An exposed strand edge poses a mixed chemical problem: its backbone offers hydrogen bonds in fixed directions, while the side chains around it range from oily to charged. A binder meets such a site on this target, the elongation factor G-binding protein C-terminal treble-clef zinc-finger domain-containing protein.

Target sequence: MQPLTEDRVRDVLVNAKHDERERLAVPLEFVLADWDHLDFFAWRDPRTRSRGYIVAELSGEPVGIVLRAGSGSGGGRPAMCNLCHTMQPGDQVALFTAQRAGDAGVRGDSVGTYVCADLSCHENVRLAAPLAPNEVRASVDRRIDGTRRRVEAFVERVAGG

Starting minibinder, 63 residues: DLQEDAFRFLRREYGDYLDPDDLEEMRRVLRNSPVAEFIAYDDRIVLIDFYGNEYTFYLREDN

Computed backbone of the complex, before any changes:
């Protein structure tokens, strides 16, 4: 996707309150990101760990959303990330919620799903099933493409679709 | 417990607009079905599982 600056991310957050937009922080991974090989980028705010962000392209345009992490521990049973479809220990998946953009959000409309707790779905999809000696590269590409589609759909549901 | 996190969020945000029986059924669905996501609209909450099954709970109007 198109490289984004921190300021550009602030501008494209569709469901951010003024304070959230102004206080947004980016990690080192954002600065070092290989944008040309990414379909989206997601991260936890390094200063306010209960906040997260996803930036993606919808119809060639950058769109960003703010998320809130659930406070509970996911310990116990394994869980699946709904974005990248990796199975993980329960403490490595978390509930994330997003207020919907615009008038829907003013009325209290929201979306929620279970996601990799570190929000590093773009990396985790590449690591979850390392290639066996006879595994074809195309199966990895299908997992990456599936993750992109689910991220875009989730971002669209928040943005008002 | 992820399912309990989802239930606590939904009860906190929308519980005043749901019948107690609907709240208990929503909790049961979150625990017993592989719910992947939820969407709260102005008139209803929809839970969606990994198989695409939808479970809808209607919200009462504001008092």
């Amino acid at each position: 996707m198109q490289p984004l600056t921190e300021d550009r991310v602030r501008d494209v957050l569709v469901n951010a309150k003024h304070d959230e937009r102004e206080r947004l922080a980016v990690p080192l991974e954002f600065v070092l990101a290989d944008w040309d090989h990414l379909d989206f980028f997601a991260w936890r705010d390094p200063r306010t760990r209960s906040r997260g962000y996803i930036v993606a392209e919808l119809s060639g345009e950058p769109v960003g959303i703010v998320l809130r992490a659930g406070s509970g521990s996911g310990g116990g049973r394994p869980a699946m990330c709904n974005l990248c479809h990796t199975m993980q220990p329960g403490d490595q998946v978390a509930l994330f919620t997003a207020q919907r953009a615009g008038d829907a959000g003013v009325r209290g409309d929201s979306v929620g799903t279970y996601v990799c707790a570190d929000l590093s779905c773009h990396e985790n999809v590449r690591l979850a099933a390392p290639l066996a000696p006879n595994e074809v590269r195309a199966s990895v590409d299908r997992r990456i493409d599936g993750t992109r589609r689910r991220v875009e759909a989730f971002v669209e549901r928040v943005a008002g679709g | 417990d992820l399912q309990e996190d989802a239930f606590r969020f939904l009860r906190r945000e929308y519980g005043d607009y749901l019948d107690p029986d609907d709240l208990e059924e929503m909790r049961r669905v979150l625990r017993n079905s592989p719910v992947a996501e939820f969407i709260a609209y102005d008139d209803r909450i929809v839970l969606i599982d990994f198989y695409g099954n939808e479970y809808t709970f209607y919200l009462r109007e504001d008092n």

Every structure and outcome here reflects a model's prediction, and none comes from an experiment. Each round edits the current lead, the best design so far. Target residues are labelled as such; all others are the binder's.

Round 1. What do F9Y, Y14F and I39K do? In the first helix, F9 rests on target T97 and Y14 hydrogen-bonds to target G108 and S110. In the first strand, I39 contacts target V111 and R157.

Result: The set is predicted to be very harmful. Y9 adds contact with target L95, but F14 lacks the bonding hydroxyl and K39 brings positive charge near target R157. Both are plausible costs.

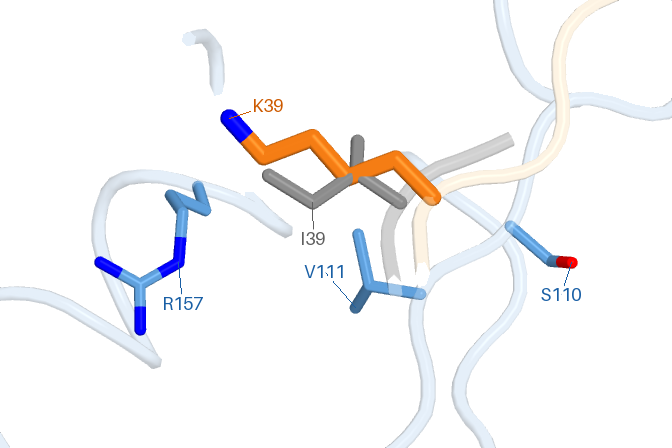
I39K, with the old side chain gray, the new one orange, and target S110, V111 and R157 blue. Throughout, dashed lines are the polar contacts of just the one model drawn; only those that persist from model to model count as bonds in the text.

Round 2. How do A6W, F9L and F38Y fare? A6 touches target Y114, F9 and F38 share target T97, and F38 also lies against target V111 and G112.

Result: Binding is much less likely, by the model. The binder cannot be reliably placed, so crowding by tryptophan is only a guess.

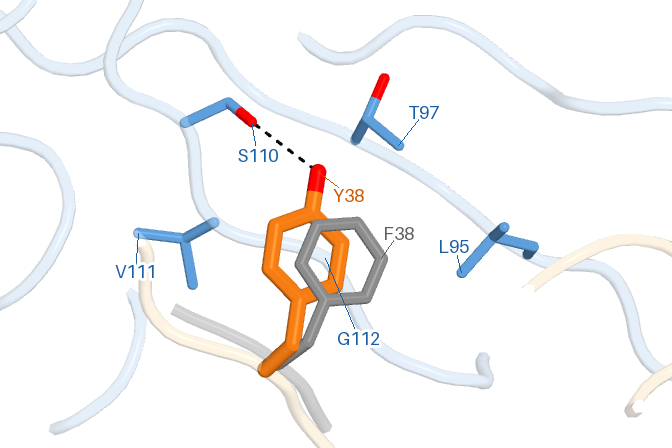
F38Y beside target T97, V111 and G112.

Round 3. What follows from the loop edits D1E, D42N and F50K? D1 bonds to the backbone of target S73, D42 forms a salt bridge with target R107, and F50 covers target M80 and N82.

Result: Affinity is expected to fall. E1 only grazes the target, N42 keeps contact without the salt bridge, and K50 disengages. Lysine probably suits the oily methionine less than a ring does.

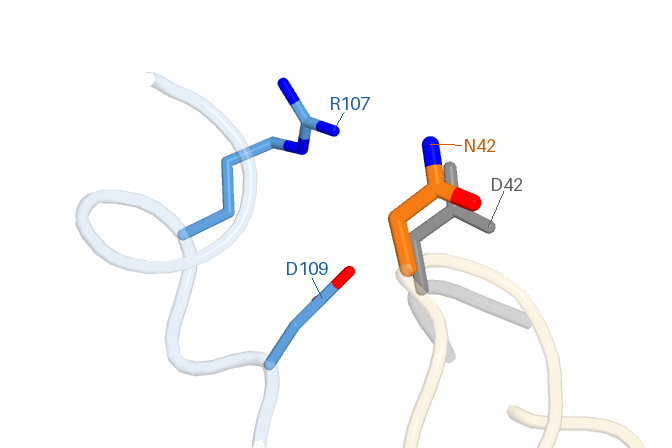
D42N with target R107 and D109.

Round 4. What happens with the larger side chains of L2Y, V35L and A36F? L2 nestles against target V93, A94 and Y114, V35 brushes target Y114, and A36 meets target N82 and T113.

Result: A large loss of affinity is predicted. The added bulk may not fit, but no dependable bound structure emerges to show where.

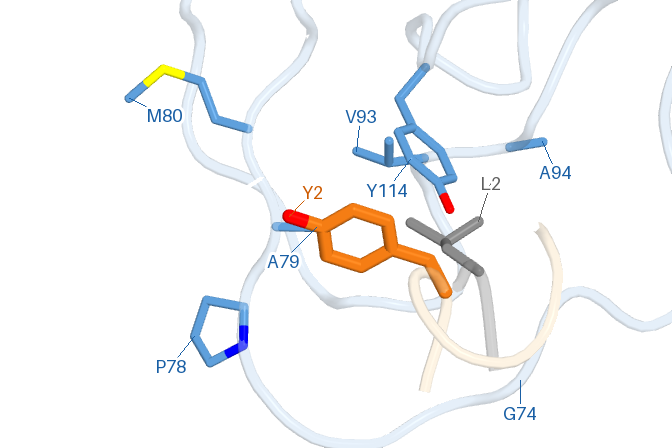
L2Y among target residues including V93, A94 and Y114.

Round 5. How does moving charges through D1M, F9E and E37A play out? D1 bonds to target S73, F9 covers target T97, and E37 makes a salt bridge with target R157.

Result: The model rates this very harmful and leaves the binder's placement uncertain. Removing the bridging acid or putting charge at a packing position could be responsible.

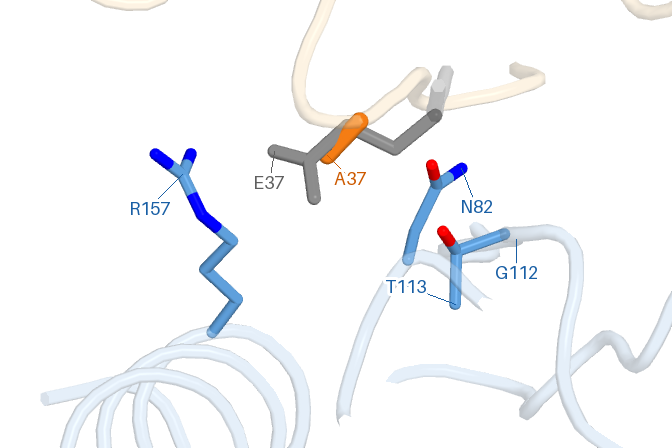
E37A near target N82, T113 and R157.

Round 6. What about D1Y, A40S and Y41D? D1 and A40 make backbone bonds to target S73 and S110, respectively, while Y41 skims target R100 and D109.

Result: These edits are expected to reduce affinity. S40 gains hydrogen bonds and D41 pairs with target R100. However, D41 also nears the acidic target D109 and Y1 loses its bond, which may outweigh the gains.

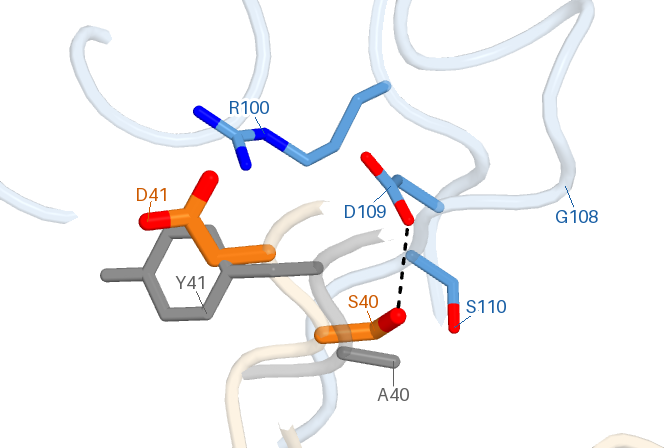
A40S and Y41D with target R100, D109 and S110.

Round 7. Where do N32F, A40V and D62R take the design? A40 pairs with the backbone of target S110; N32, in the second helix, and D62, in the tail, have no lasting target contacts.

Result: Together they are predicted to be helpful, and this becomes the current lead. V40 lies against target D109 and S110, and its backbone bonds to target R100. R62 forms a salt bridge with target D109 despite nearby target R107, while F32 stays unengaged. Snugger packing and the new charge pair may both contribute.

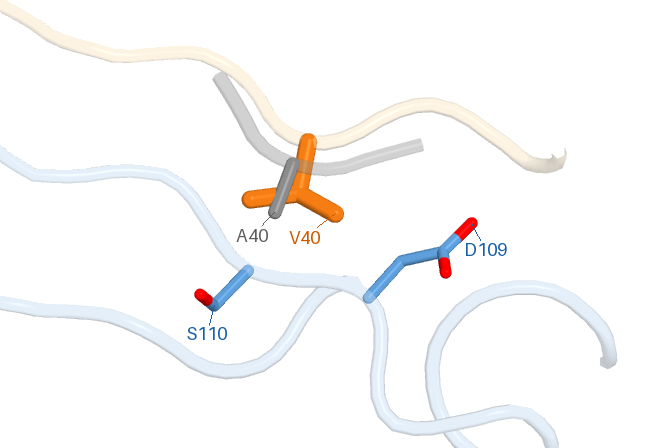
A40V against target D109 and S110.

Round 8. What comes of V35Y, E37H and F50N? V35 grazes target Y114, E37 engages target N82, T113 and R157, and F50 covers target M80 and N82.

Result: By the model, this is far less likely to bind than the current lead. Y35 reaches target A79 and M80, apparently too little to offset the lost salt bridge, the lost ring contacts and the broken bond from A36 to target T113.

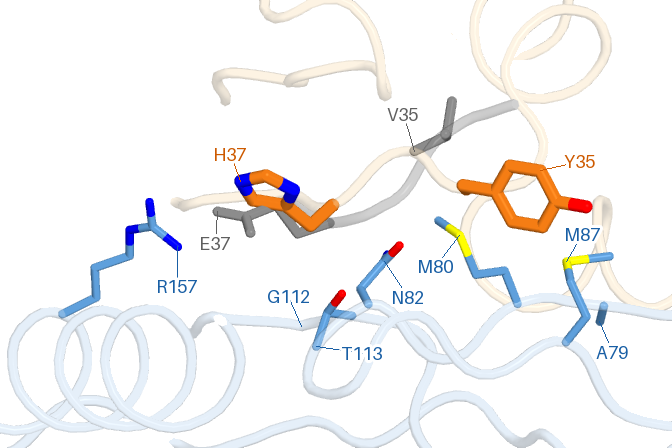
E37H and V35Y near target A79, M80, T113 and R157.

Round 9. How do Q3M, F9I and Y41M compare? Q3 and Y41 touch the target only lightly, whereas F9 sits on target T97.

Result: Predicted affinity drops sharply. Both methionines remain peripheral, I9 shifts to target L95, and A6 loses target Y114. A branched side chain may seat the helix differently from a flat ring.

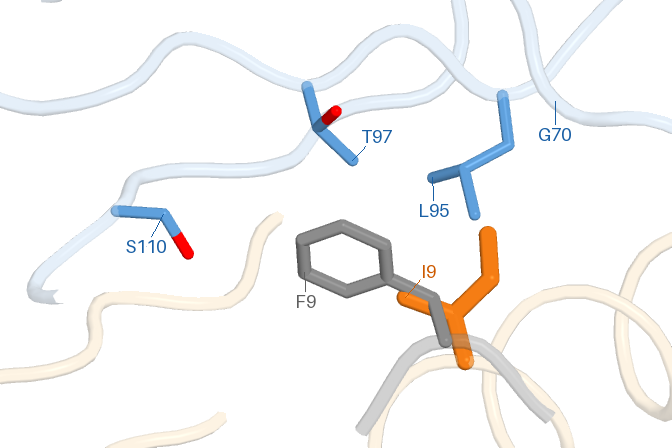
F9I with target L95, T97 and S110.

Round 10. What do A6I, E37P and F38I change? A6 contacts target L95 and Y114, E37 pairs with target R157, and F38 shares a backbone bond with target G112.

Result: They are predicted to be very harmful. The model finds no convincing arrangement; proline, which lacks a backbone NH, may disrupt the strand.

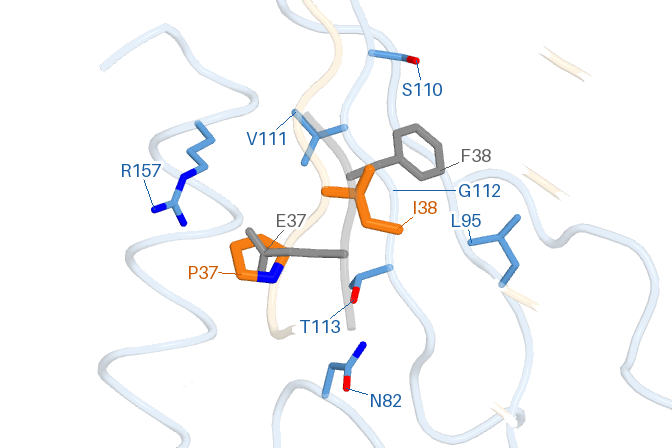
F38I and E37P along target V111, G112 and T113.

Round 11. What is the effect of D5R, Y41A and F50Y? D5 meets target G72 and L95, Y41 skims target R100 and D109, and F50 covers target M80 and N82.

Result: The set is predicted to be harmless, but is not kept. R5 bonds to the backbone of target S71, A41 stays peripheral, and Y50 retains target M80, suggesting that either ring serves there.

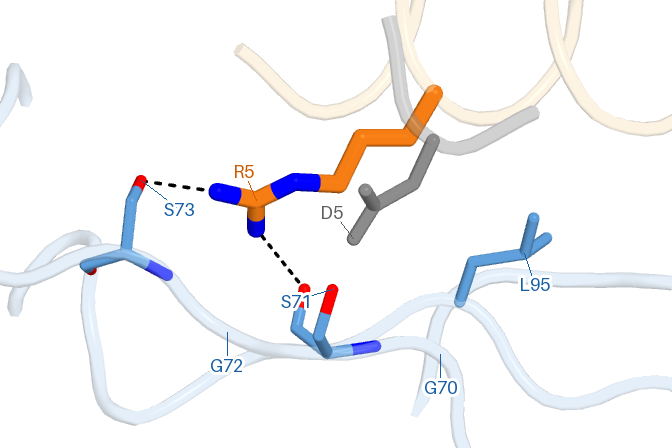
D5R beside target S71, G72 and L95.

Round 12. How does the design respond to F9L, Y14F and D42S? F9 contacts target T97, Y14 bonds to target G108 and S110, and D42 leans on target R107.

Result: Affinity is expected to fall steeply. S42 keeps its neighbour, but L9 moves to target L95 and F14 loses its hydrogen bonds, so the helix edits seem the likelier causes.

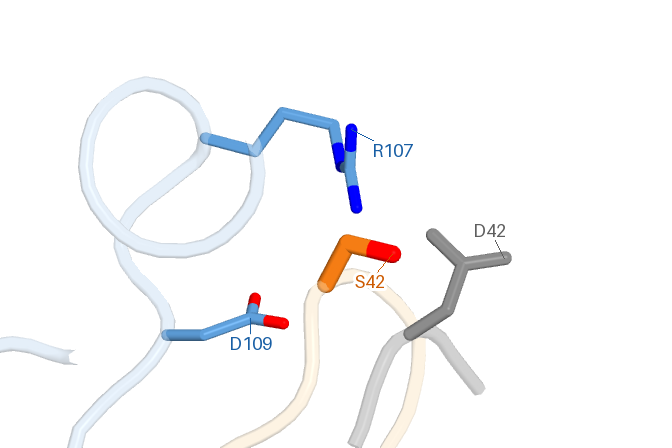
D42S with target R107 and D109.

Round 13. What about Y17L, I39T and N53K? Only I39 steadily touches the target, at V111 and R157.

Result: Predicted affinity is essentially unchanged, and the current lead stays. L17 and K53 remain unengaged, while T39 keeps only target V111. Packing against the arginine therefore seems dispensable.

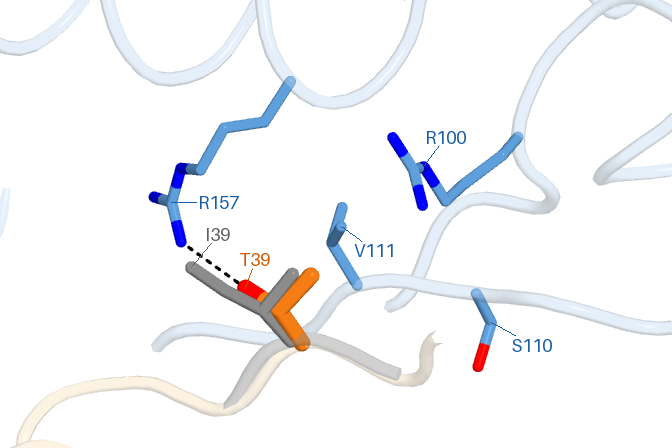
I39T near target V111 and R157.

Round 14. What follows from D5K, A6I and F9Y along the first helix? D5 meets target G72 and L95, A6 target L95 and Y114, and F9 target T97.

Result: The model makes binding less likely. K5 bonds to target S71 and G72, I6 keeps its neighbours, and Y9 adds a bond to target S110. Position 5 loses packing, but the contacts do not clearly explain the decline.

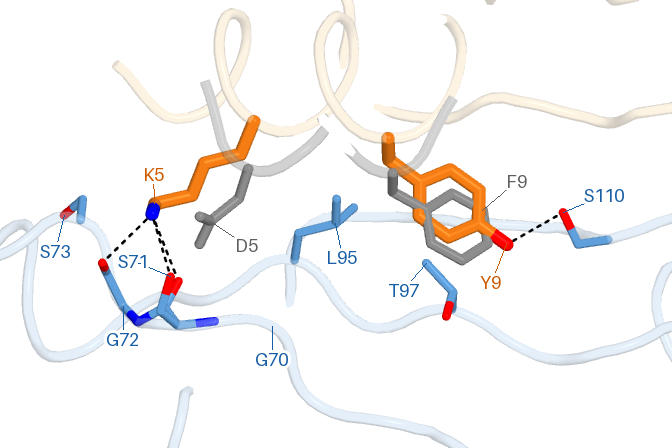
D5K and F9Y with target S71, G72, T97 and S110.

Round 15. How do Q3P, D42G and E61P fare? Q3 brushes target R77 and Y114, D42 leans on target R107, and E61 has no regular partner.

Result: They are expected to enhance affinity, and all join the current lead. The backbones of G42 and D1 bond to target D109 and S73, respectively. The prolines hardly engage the target, so any benefit from them may come from stiffening the chain ends, while glycine may ease its loop into place.

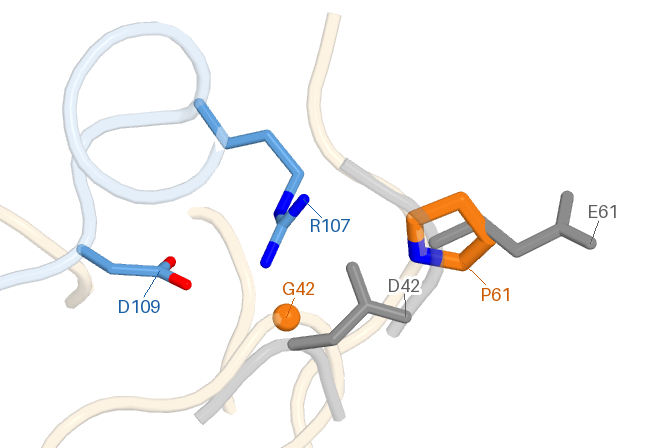
D42G and E61P with target R107 and D109.

Round 16. What do A36R, E37F and R62Q do? The A36 backbone bonds to target T113, while E37 and R62 form salt bridges with target R157 and D109, respectively.

Result: The combination is predicted to be harmful. R36 adds contact with target N82 and F37 preserves packing, but both salt bridges vanish, a likely cause of the decline.

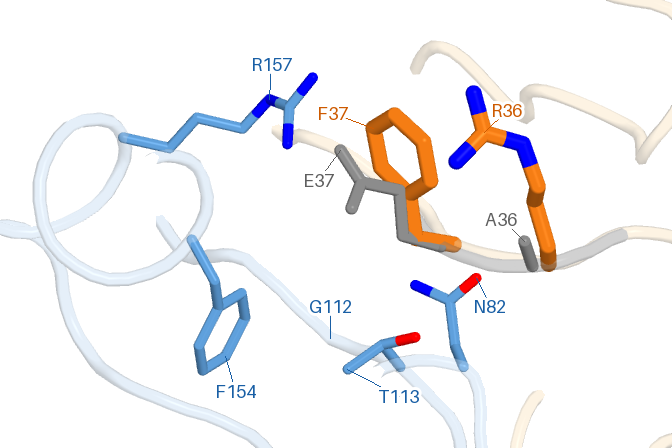
E37F and A36R near target N82, T113 and R157.

The best design, from round 15, carries Q3P, N32F, A40V, D42G, E61P and D62R, and by the model is far more likely to bind than the start.

Final sequence: DLPEDAFRFLRREYGDYLDPDDLEEMRRVLRFSPVAEFIVYGDRIVLIDFYGNEYTFYLRPRN

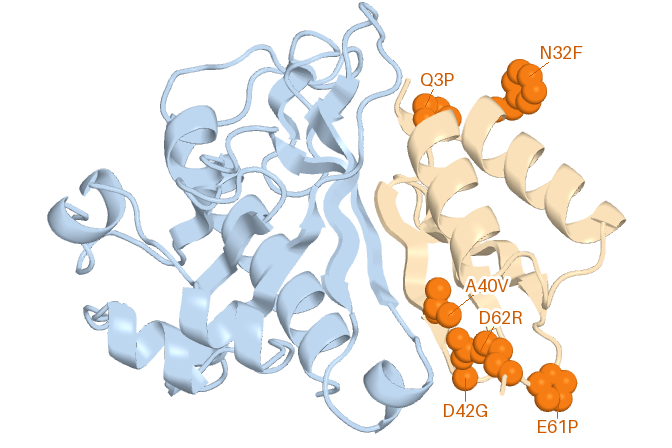
The final complex, with the target pale blue, the binder pale orange and side chains that differ from the start as orange spheres.

The predictions favor a binder strand, positions 36 to 40, whose backbone bonds to target S110, G112 and T113. Because edits came in groups, side-chain preferences are inferences. The strand does best with a small residue at 36, an acid at 37 facing target R157, phenylalanine at 38, isoleucine or threonine at 39, and valine at 40.

In the helix, they favor L2 and a small A6 against target Y114, F9 on target T97, and the Y14 hydroxyl reaching target G108 and S110. An aromatic ring at 50 on target M80, with G42 and R62 at target D109, completes the interface. They disfavor sets that add bulk at 2, 6 or 36, replace F9 or E37, remove the Y14 hydroxyl, put proline in the strand, or bring positive charge beside target R157.